Client: The target is a DnaA-like protein from Flavobacteriaceae. What chemical problem does its site pose for this 64-residue minibinder?

Target: MKKTAHDYHDLQQSIDSLIGKFGLQKTIEVIDSLTSNTELTTQDKEKVKLLLVFIISQSIEVFDLKEENFYTSSVQEYREARMSCYYLLKKYTDSSYAKIGESFNQSKRAILYNYHKCDEILSIPQFYKPFVEKFKILENNIINFIAKLN

Starting binder: SAEVERQTARLMRLYIQMNGGPDALSPRQIEWATRIFERFVKIDLEKKERRAALGLPDDAALLD

The two are predicted to dock like this:
Amino acid sequence: MKKTAHDYHDLQQSIDSLIGKFGLQKTIEVIDSLTSNTELTTQDKEKVKLLLVFIISQSIEVFDLKEENFYTSSVQEYREARMSCYYLLKKYTDSSYAKIGESFNQSKRAILYNYHKCDEILSIPQFYKPFVEKFKILENNIINFIAKLN
Amino acid sequence: SAEVERQTARLMRLYIQMNGGPDALSPRQIEWATRIFERFVKIDLEKKERRAALGLPDDAALLD
Repeated sequence: MKKTAHDYHDLQQSIDSLIGKFGLQKTIEVIDSLTSNTELTTQDKEKVKLLLVFIISQSIEVFDLKEENFYTSSVQEYREARMSCYYLLKKYTDSSYAKIGESFNQSKRAILYNYHKCDEILSIPQFYKPFVEKFKILENNIINFIAKLN
Repeated sequence: SAEVERQTARLMRLYIQMNGGPDALSPRQIEWATRIFERFVKIDLEKKERRAALGLPDDAALLD
């Protein structure tokens, strides 16, 4: 029962601590949420694909890009559009940086860098007004699309 | 492949409906979305085939 660093007794103590901090009902809700998030249905994976394609398609339109160059162009508008996609995918899906990188043929580190860069830009929007205006249009379109998925 | 085409067609039908029906998307937007879906369906199927060849279970947490 106790040959590992974590056994059932340690789990019970952790649960009791959560109950002490948040109460029984909130603790149950958190645990239920965690167990639900460990199993994805085919329908949930399908919704993520629909959202992924919507985000990419809308970024091409909002940034006025050519689809054939979307994944590879080093031009600033293309880089900003891809950065927006990485940020919004991370914000609106539970996808890891590594999973997002698989979709864009980019490393986990590249996705993480772009996520934090976008977050920094959005914290000082007065210095990046043309980008931020496009980003807000894109995000609003995504929020509306997500409402239809639910 | 036939499986890629089948999954892409299914996802495109749902996507069109979610966007408000066939008149809500321009022909160019339909072409963009179709190519994007094909890309990610192909990525998923190739990953699934590679994992099966290695004896690994399906990845439960797919973005795509």

Consultant: The site mixes greasy helical surface with lysines and glutamates, so a binder must cover hydrocarbon without stranding charges away from water or a partner. All structures and binding outcomes here are computed, not measured.

Client: Which way does binding move with the binder change p.Ile36Phe?

Consultant: Sharply downward, in the prediction. Ile36, on helix 2, nestles against target Val53, Ile56 and Ser57. With phenylalanine no reliable complex emerges, so contacts cannot show why.

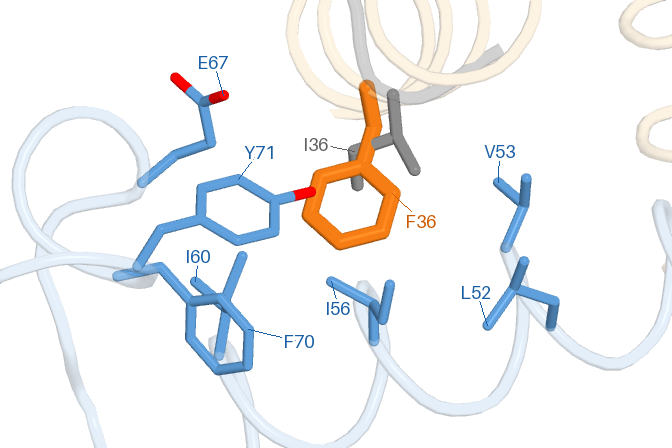
p.Ile36Phe overlaid on the earlier pose, with the old side chain gray, the new one orange and target residues, including Val53 and Ile56, blue. The close-ups each come from a single predicted structure, whose polar contacts are dashed; a bond that most other predictions lack is treated as absent in the text.

Client: Is p.Arg10Phe deleterious?

Consultant: Yes, severely, as modelled. Arg10, on helix 1, forms a salt bridge with target Glu46. A neutral ring cannot replace that charge pairing, which may be why the variant finds no convincing placement.

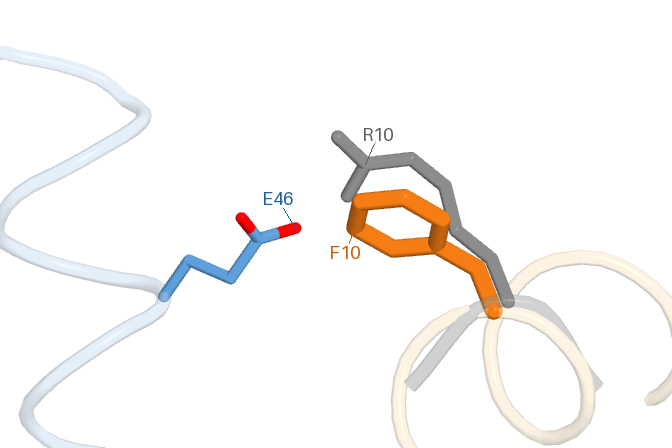
p.Arg10Phe overlaid on the earlier pose, with target Glu46.

Client: I'm curious whether p.Ala33Arg holds the target more firmly.

Consultant: No, far less firmly, by prediction. Ala33, on helix 2, just grazes target Val53. The variant's position is uncertain; probably a long, charged side chain lacks room here.

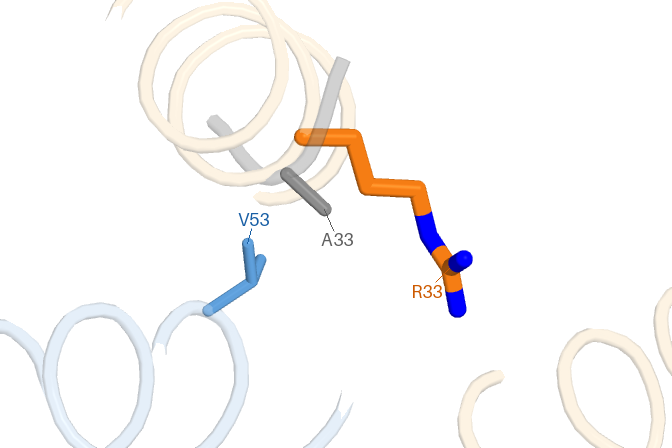
p.Ala33Arg overlaid on the earlier pose, with target Val53.

Client: Is p.Met18Arg bad news?

Consultant: Yes, predicted binding suffers badly. Met18, on helix 1, lies against target Phe145, Lys148 and Leu149, with a backbone hydrogen bond to Lys148. Arginine gives no dependable complex, plausibly because its charge suits neither the greasy patch nor the lysine.

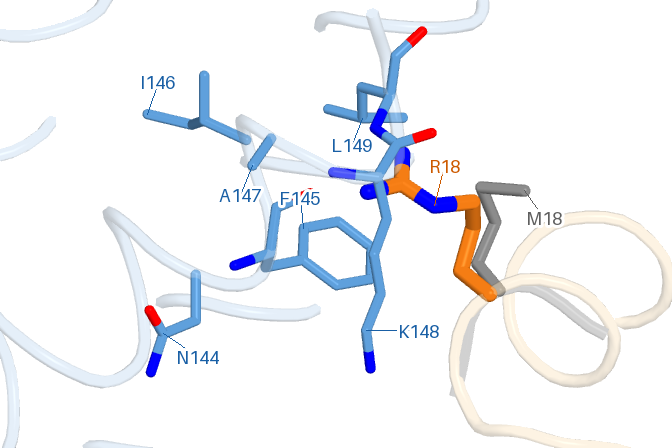
p.Met18Arg overlaid on the earlier pose, with target Phe145, Lys148 and Leu149.

Client: Where does p.Phe37Ala stand relative to the start?

Consultant: Ahead in predicted binding, so it becomes the working design. Phe37, on helix 2, presses on target Leu50 and Val53. Alanine only brushes Val53, but binder Leu11 now reaches target Leu50. Removing the ring may let helix 1 settle better.

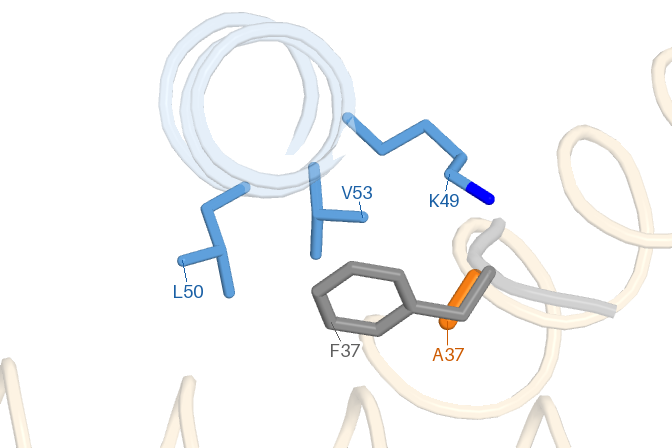
p.Phe37Ala with target Lys49, Leu50 and Val53.

Client: Would adding p.Phe40Val make the binder hold more firmly?

Consultant: Yes, more firmly, as computed, and it is carried forward. Phe40, on helix 2, contacts target Leu52, Ile56 and Ser103; valine meets Lys49 and Leu52. Binder Asp64 also gains a hydrogen bond to target Ser96. A compact, branched side chain seems to fit better than a ring.

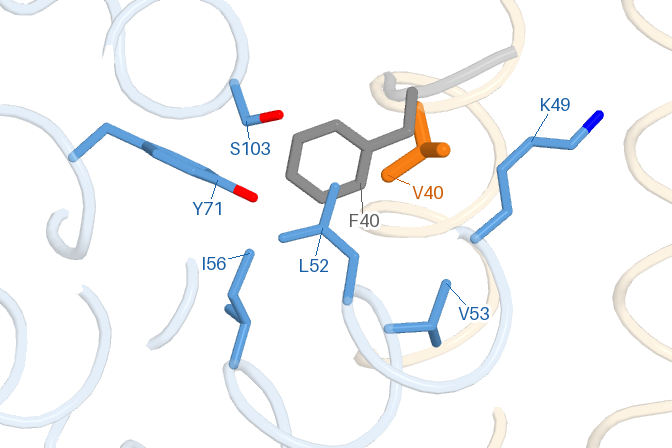
p.Phe40Val with target Lys49, Leu52, Ile56 and Ser103.

Client: In which direction does p.Tyr15Ile take binding?

Consultant: Predicted binding deteriorates greatly. Tyr15, on helix 1, covers target Leu50, Val53 and Phe54. Isoleucine misses Phe54, and binder Asp64 loses its hydrogen bond, though binder Ala37 and Val40 close onto target Val53. The ring's reach probably matters.

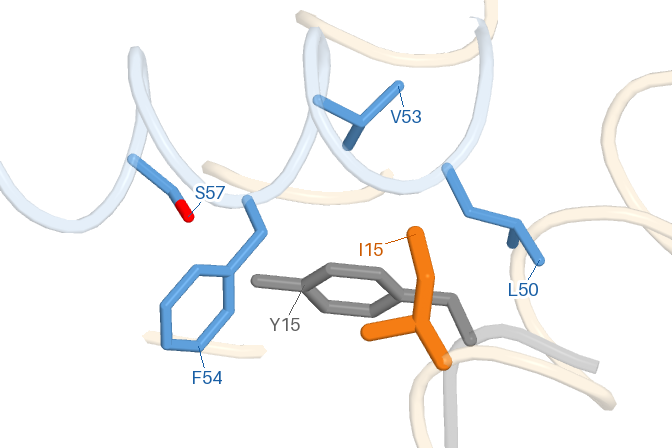
p.Tyr15Ile with target Leu50, Val53 and Phe54.

Client: Does p.Tyr15Gly harm binding?

Consultant: Yes, the modelled harm is large. Glycine leaves no side chain to cover that patch, and no trustworthy arrangement appears. Its flexibility may also loosen the helix.

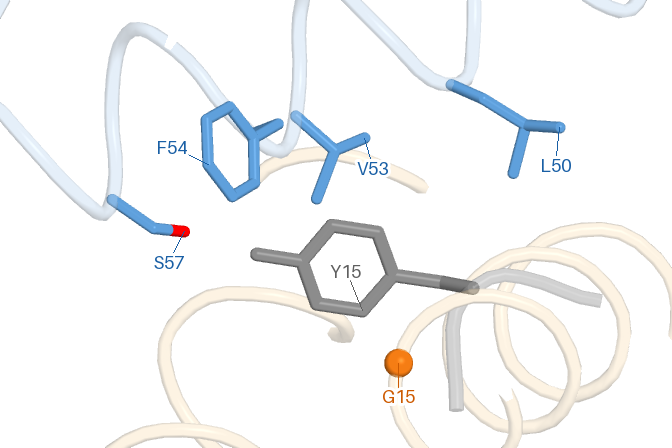
p.Tyr15Gly overlaid on the earlier pose, with target Leu50, Val53 and Phe54.

Client: Does p.Asn19Thr + p.Leu63Pro leave the target more firmly bound?

Consultant: No, about as firmly, by prediction, so neither is kept. On helix 1, Asn19 rests on target Phe54, while threonine only skims Phe54 and Phe145. In the binder's loop, proline loses Leu63's faint touch on target Glu102. Binder Arg51 takes over from Lys47 in the salt bridge to that glutamate, perhaps evening things out.

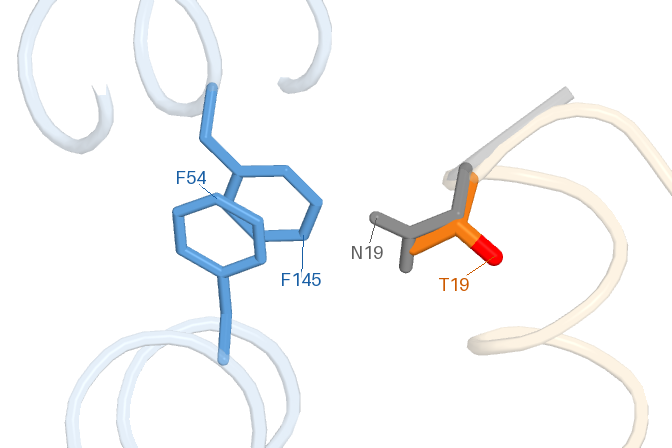
p.Asn19Thr with target Phe54 and Phe145.

Client: Frankly, is p.Asn19Met bad news?

Consultant: No, the prediction is neutral, and asparagine stays. Methionine keeps target Phe54 and adds Phe145, but the extra contact brings no evident benefit.

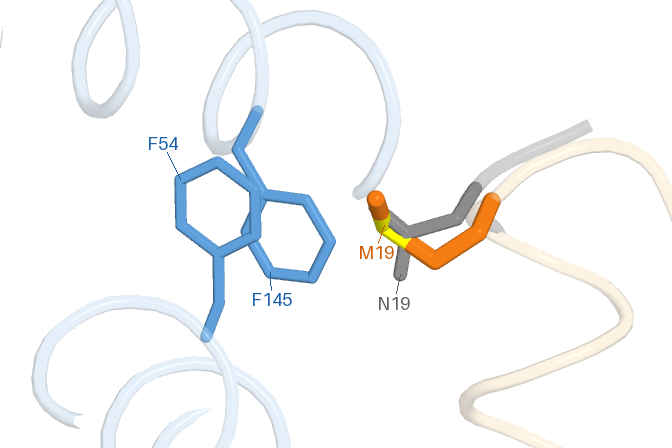
p.Asn19Met with target Phe54 and Phe145.

Client: Where does p.Ile36Tyr stand against the working design?

Consultant: Level in computed binding, and not adopted. Tyrosine keeps target Ile56 and Ser57, exchanging Val53 and Glu67 for Ile60. Binder Arg28 replaces Arg35 in pairing with target Glu67. Ring size alone therefore cannot explain the phenylalanine result, and the contacts leave the difference unresolved.

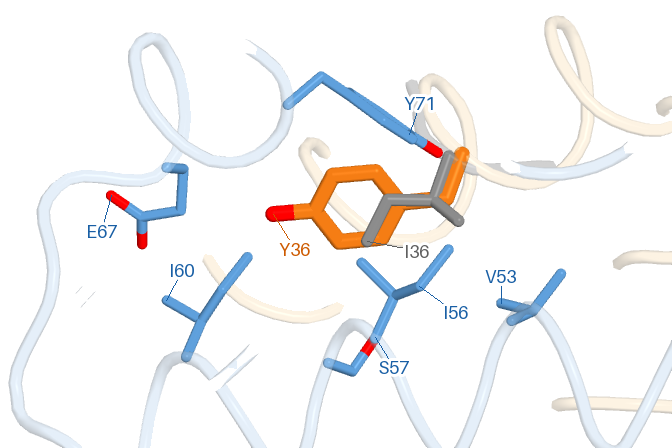
p.Ile36Tyr with target Ile56, Ser57 and Ile60.

Client: With p.Ala37Trp + p.Ala61Tyr, would the grip be firmer?

Consultant: No, it is expected to be far weaker. The binder shifts, its Leu11 and Leu14 lose packing, and neither Trp37 nor loop residue Tyr61 keeps steady contact with the target. Bulk where Ala37 brushed target Val53 is a likely cause, but this step does not separate the changes.

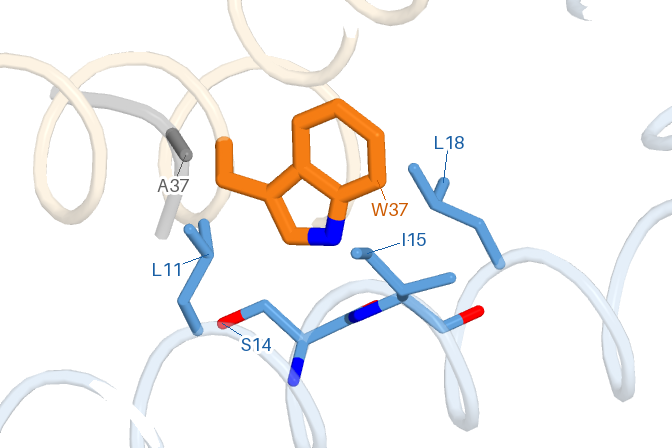
p.Ala37Trp, the old binder overlaid on the new pose, with target Leu11, Ser14, Ile15 and Leu18.

Client: Does p.Trp32Tyr move binding up or down?

Consultant: Neither, in the model, so tryptophan stays. On helix 2, Trp32 lies against target Ile60, Glu61 and Glu67. Tyrosine gives up Glu61, suggesting that the larger ring is dispensable.

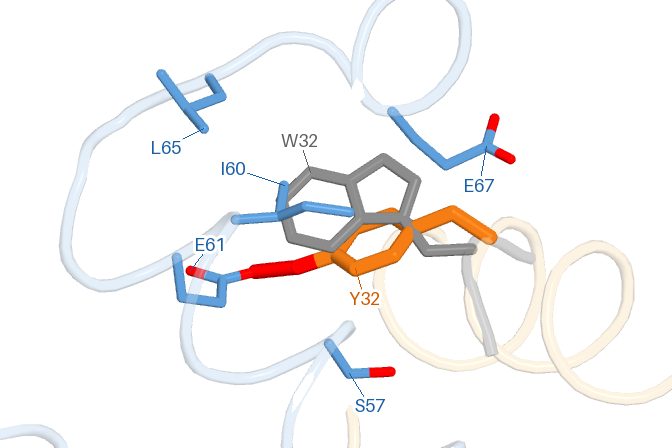
p.Trp32Tyr with target Ile60, Glu61 and Glu67.

Client: Is p.Ala33Ser deleterious?

Consultant: No, it is predicted to be neutral, and is not kept. Alanine lightly touches target Val53 and Ser57; serine hydrogen-bonds to Ser57. Unlike arginine it is small, though its new bond may only repay the cost of shedding water.

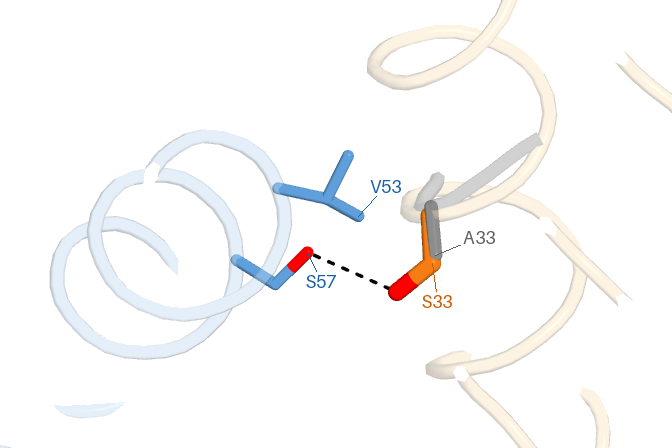
p.Ala33Ser with target Val53 and Ser57.

Client: I wonder whether p.Leu11Val + p.Ala61Asn binds more firmly.

Consultant: No, less firmly, as computed. Binder Leu11, on helix 1, sits against target Lys49 and Leu50, which the shorter valine hardly reaches. In the loop, Asn61 grazes target Ala98, where alanine had no lasting contact. Lost leucine packing is the likelier cause, though neither change is isolated.

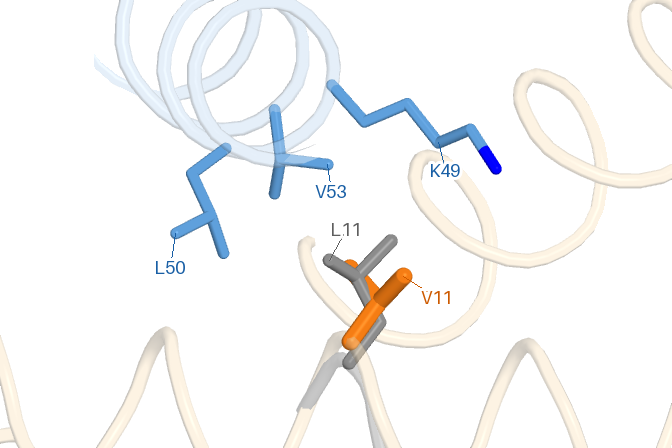
p.Leu11Val with target Lys49, Leu50 and Val53.

Client: Does p.Leu14Glu spell trouble?

Consultant: No, modelled binding is about the same, and leucine stays. Binder Leu14, on helix 1, leans on target Glu46 and Leu50. Glutamate puts like charge near Glu46 but retains Leu50; perhaps water softens the repulsion.

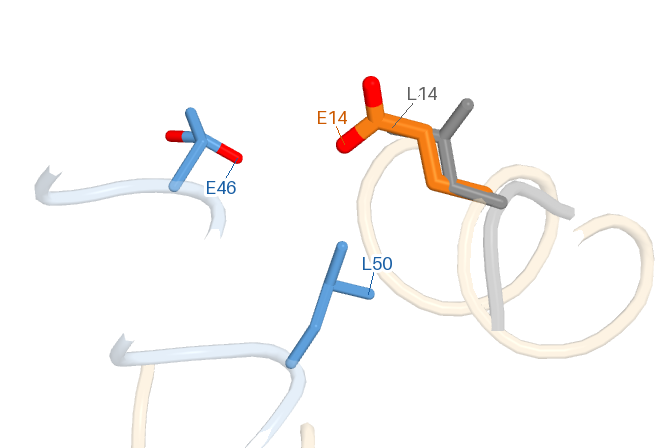
p.Leu14Glu with target Glu46 and Leu50.

Client: Where does p.Met18Tyr + p.Trp32Arg rank?

Consultant: Ahead in predicted binding, and both join the working design. Tyr18 keeps methionine's packing on target Phe145, Lys148 and Leu149 and adds Leu50. Arg32 retains only target Ile60 of tryptophan's partners. Binder Asn19 and Ala37 also settle onto target Phe145 and Val53, respectively. Wider coverage by tyrosine is a plausible reason, but the credit belongs to the pair.

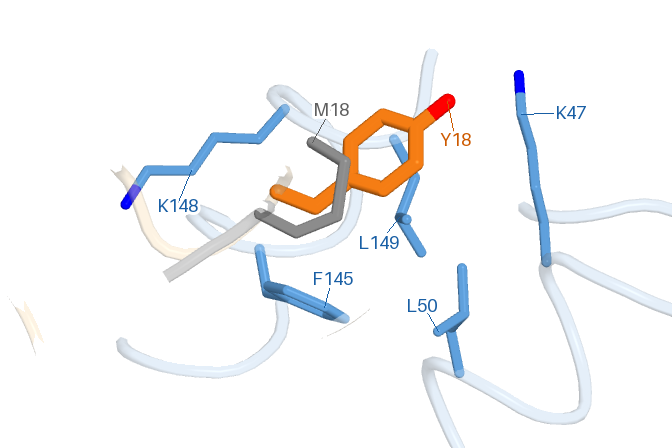
p.Met18Tyr with target Leu50, Phe145, Lys148 and Leu149.

Client: Would p.Val40Ile tighten the hold?

Consultant: No, the expected hold is much as before, so valine stays. Isoleucine adds target Val53 to Lys49 and Leu52, while binder Ala37 loses that same valine. Either branched side chain seems to serve.

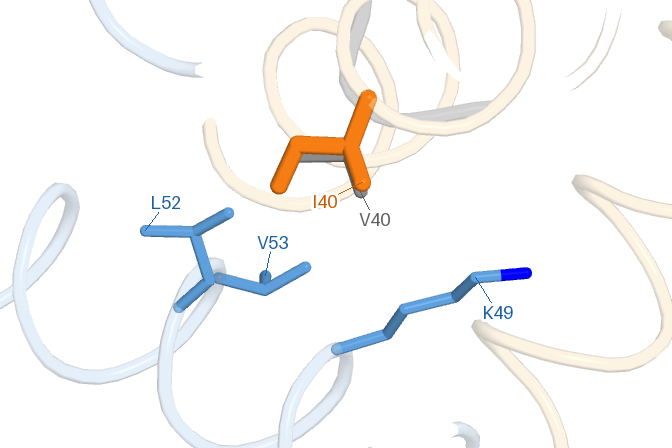
p.Val40Ile with target Lys49, Leu52 and Val53.

Client: Which way does binding go with p.Asn19Leu?

Consultant: No shift is predicted, and the change is not kept. Leucine adds target Phe54 to Phe145, but binder Tyr18 loses target Phe145 and binder Ala37 loses target Val53. The gains and losses may cancel.

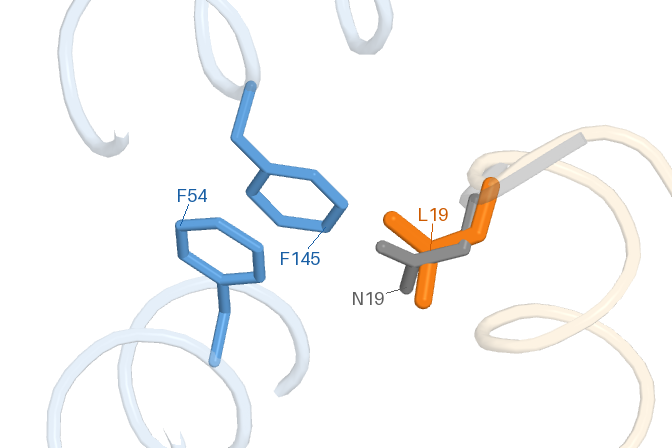
p.Asn19Leu with target Phe54 and Phe145.

Client: Which design ranks best overall?

Consultant: The one carrying p.Met18Tyr + p.Trp32Arg + p.Phe37Ala + p.Phe40Val. Its predicted binding is far better than the start's, and its interface is modelled with confidence.

Its sequence: SAEVERQTARLMRLYIQYNGGPDALSPRQIERATRIAERVVKIDLEKKERRAALGLPDDAALLD

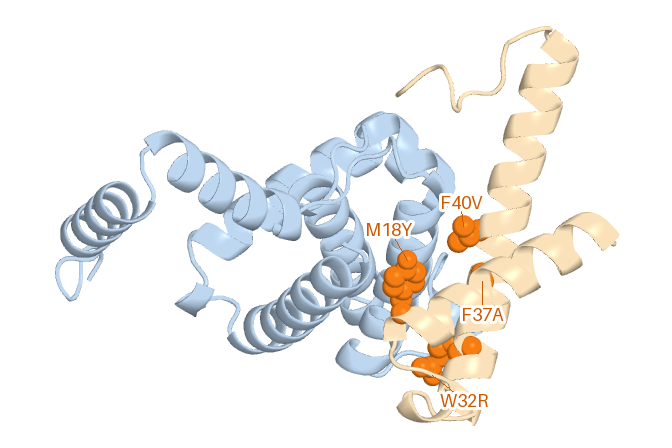
The whole final complex, with the target pale blue, the binder pale orange and side chains that differ from the start as orange spheres.

Client: What does this target want from a binder?

Consultant: On helix 1, the predictions favor broad hydrophobic coverage of target Leu50, Val53, Phe54 and Phe145: tyrosine at binder position 15 and, judging from paired changes, leucine at 11 and tyrosine at 18. On helix 2 they favor compact side chains: alanine or serine at 33, alanine at 37, and valine or isoleucine at 40. Position 36 accepts isoleucine or tyrosine.

Around that core, they favor keeping binder Arg10 opposite target Glu46. Binder Arg35 and Asp44 also pair with target Glu67 and Lys49, though no step changes them. Binder positions 14, 19 and 32 appear tolerant.

The predictions argue against arginine at binder positions 18 or 33, phenylalanine at 10 or 36, shrinking Tyr15, and large rings at 37 or 40.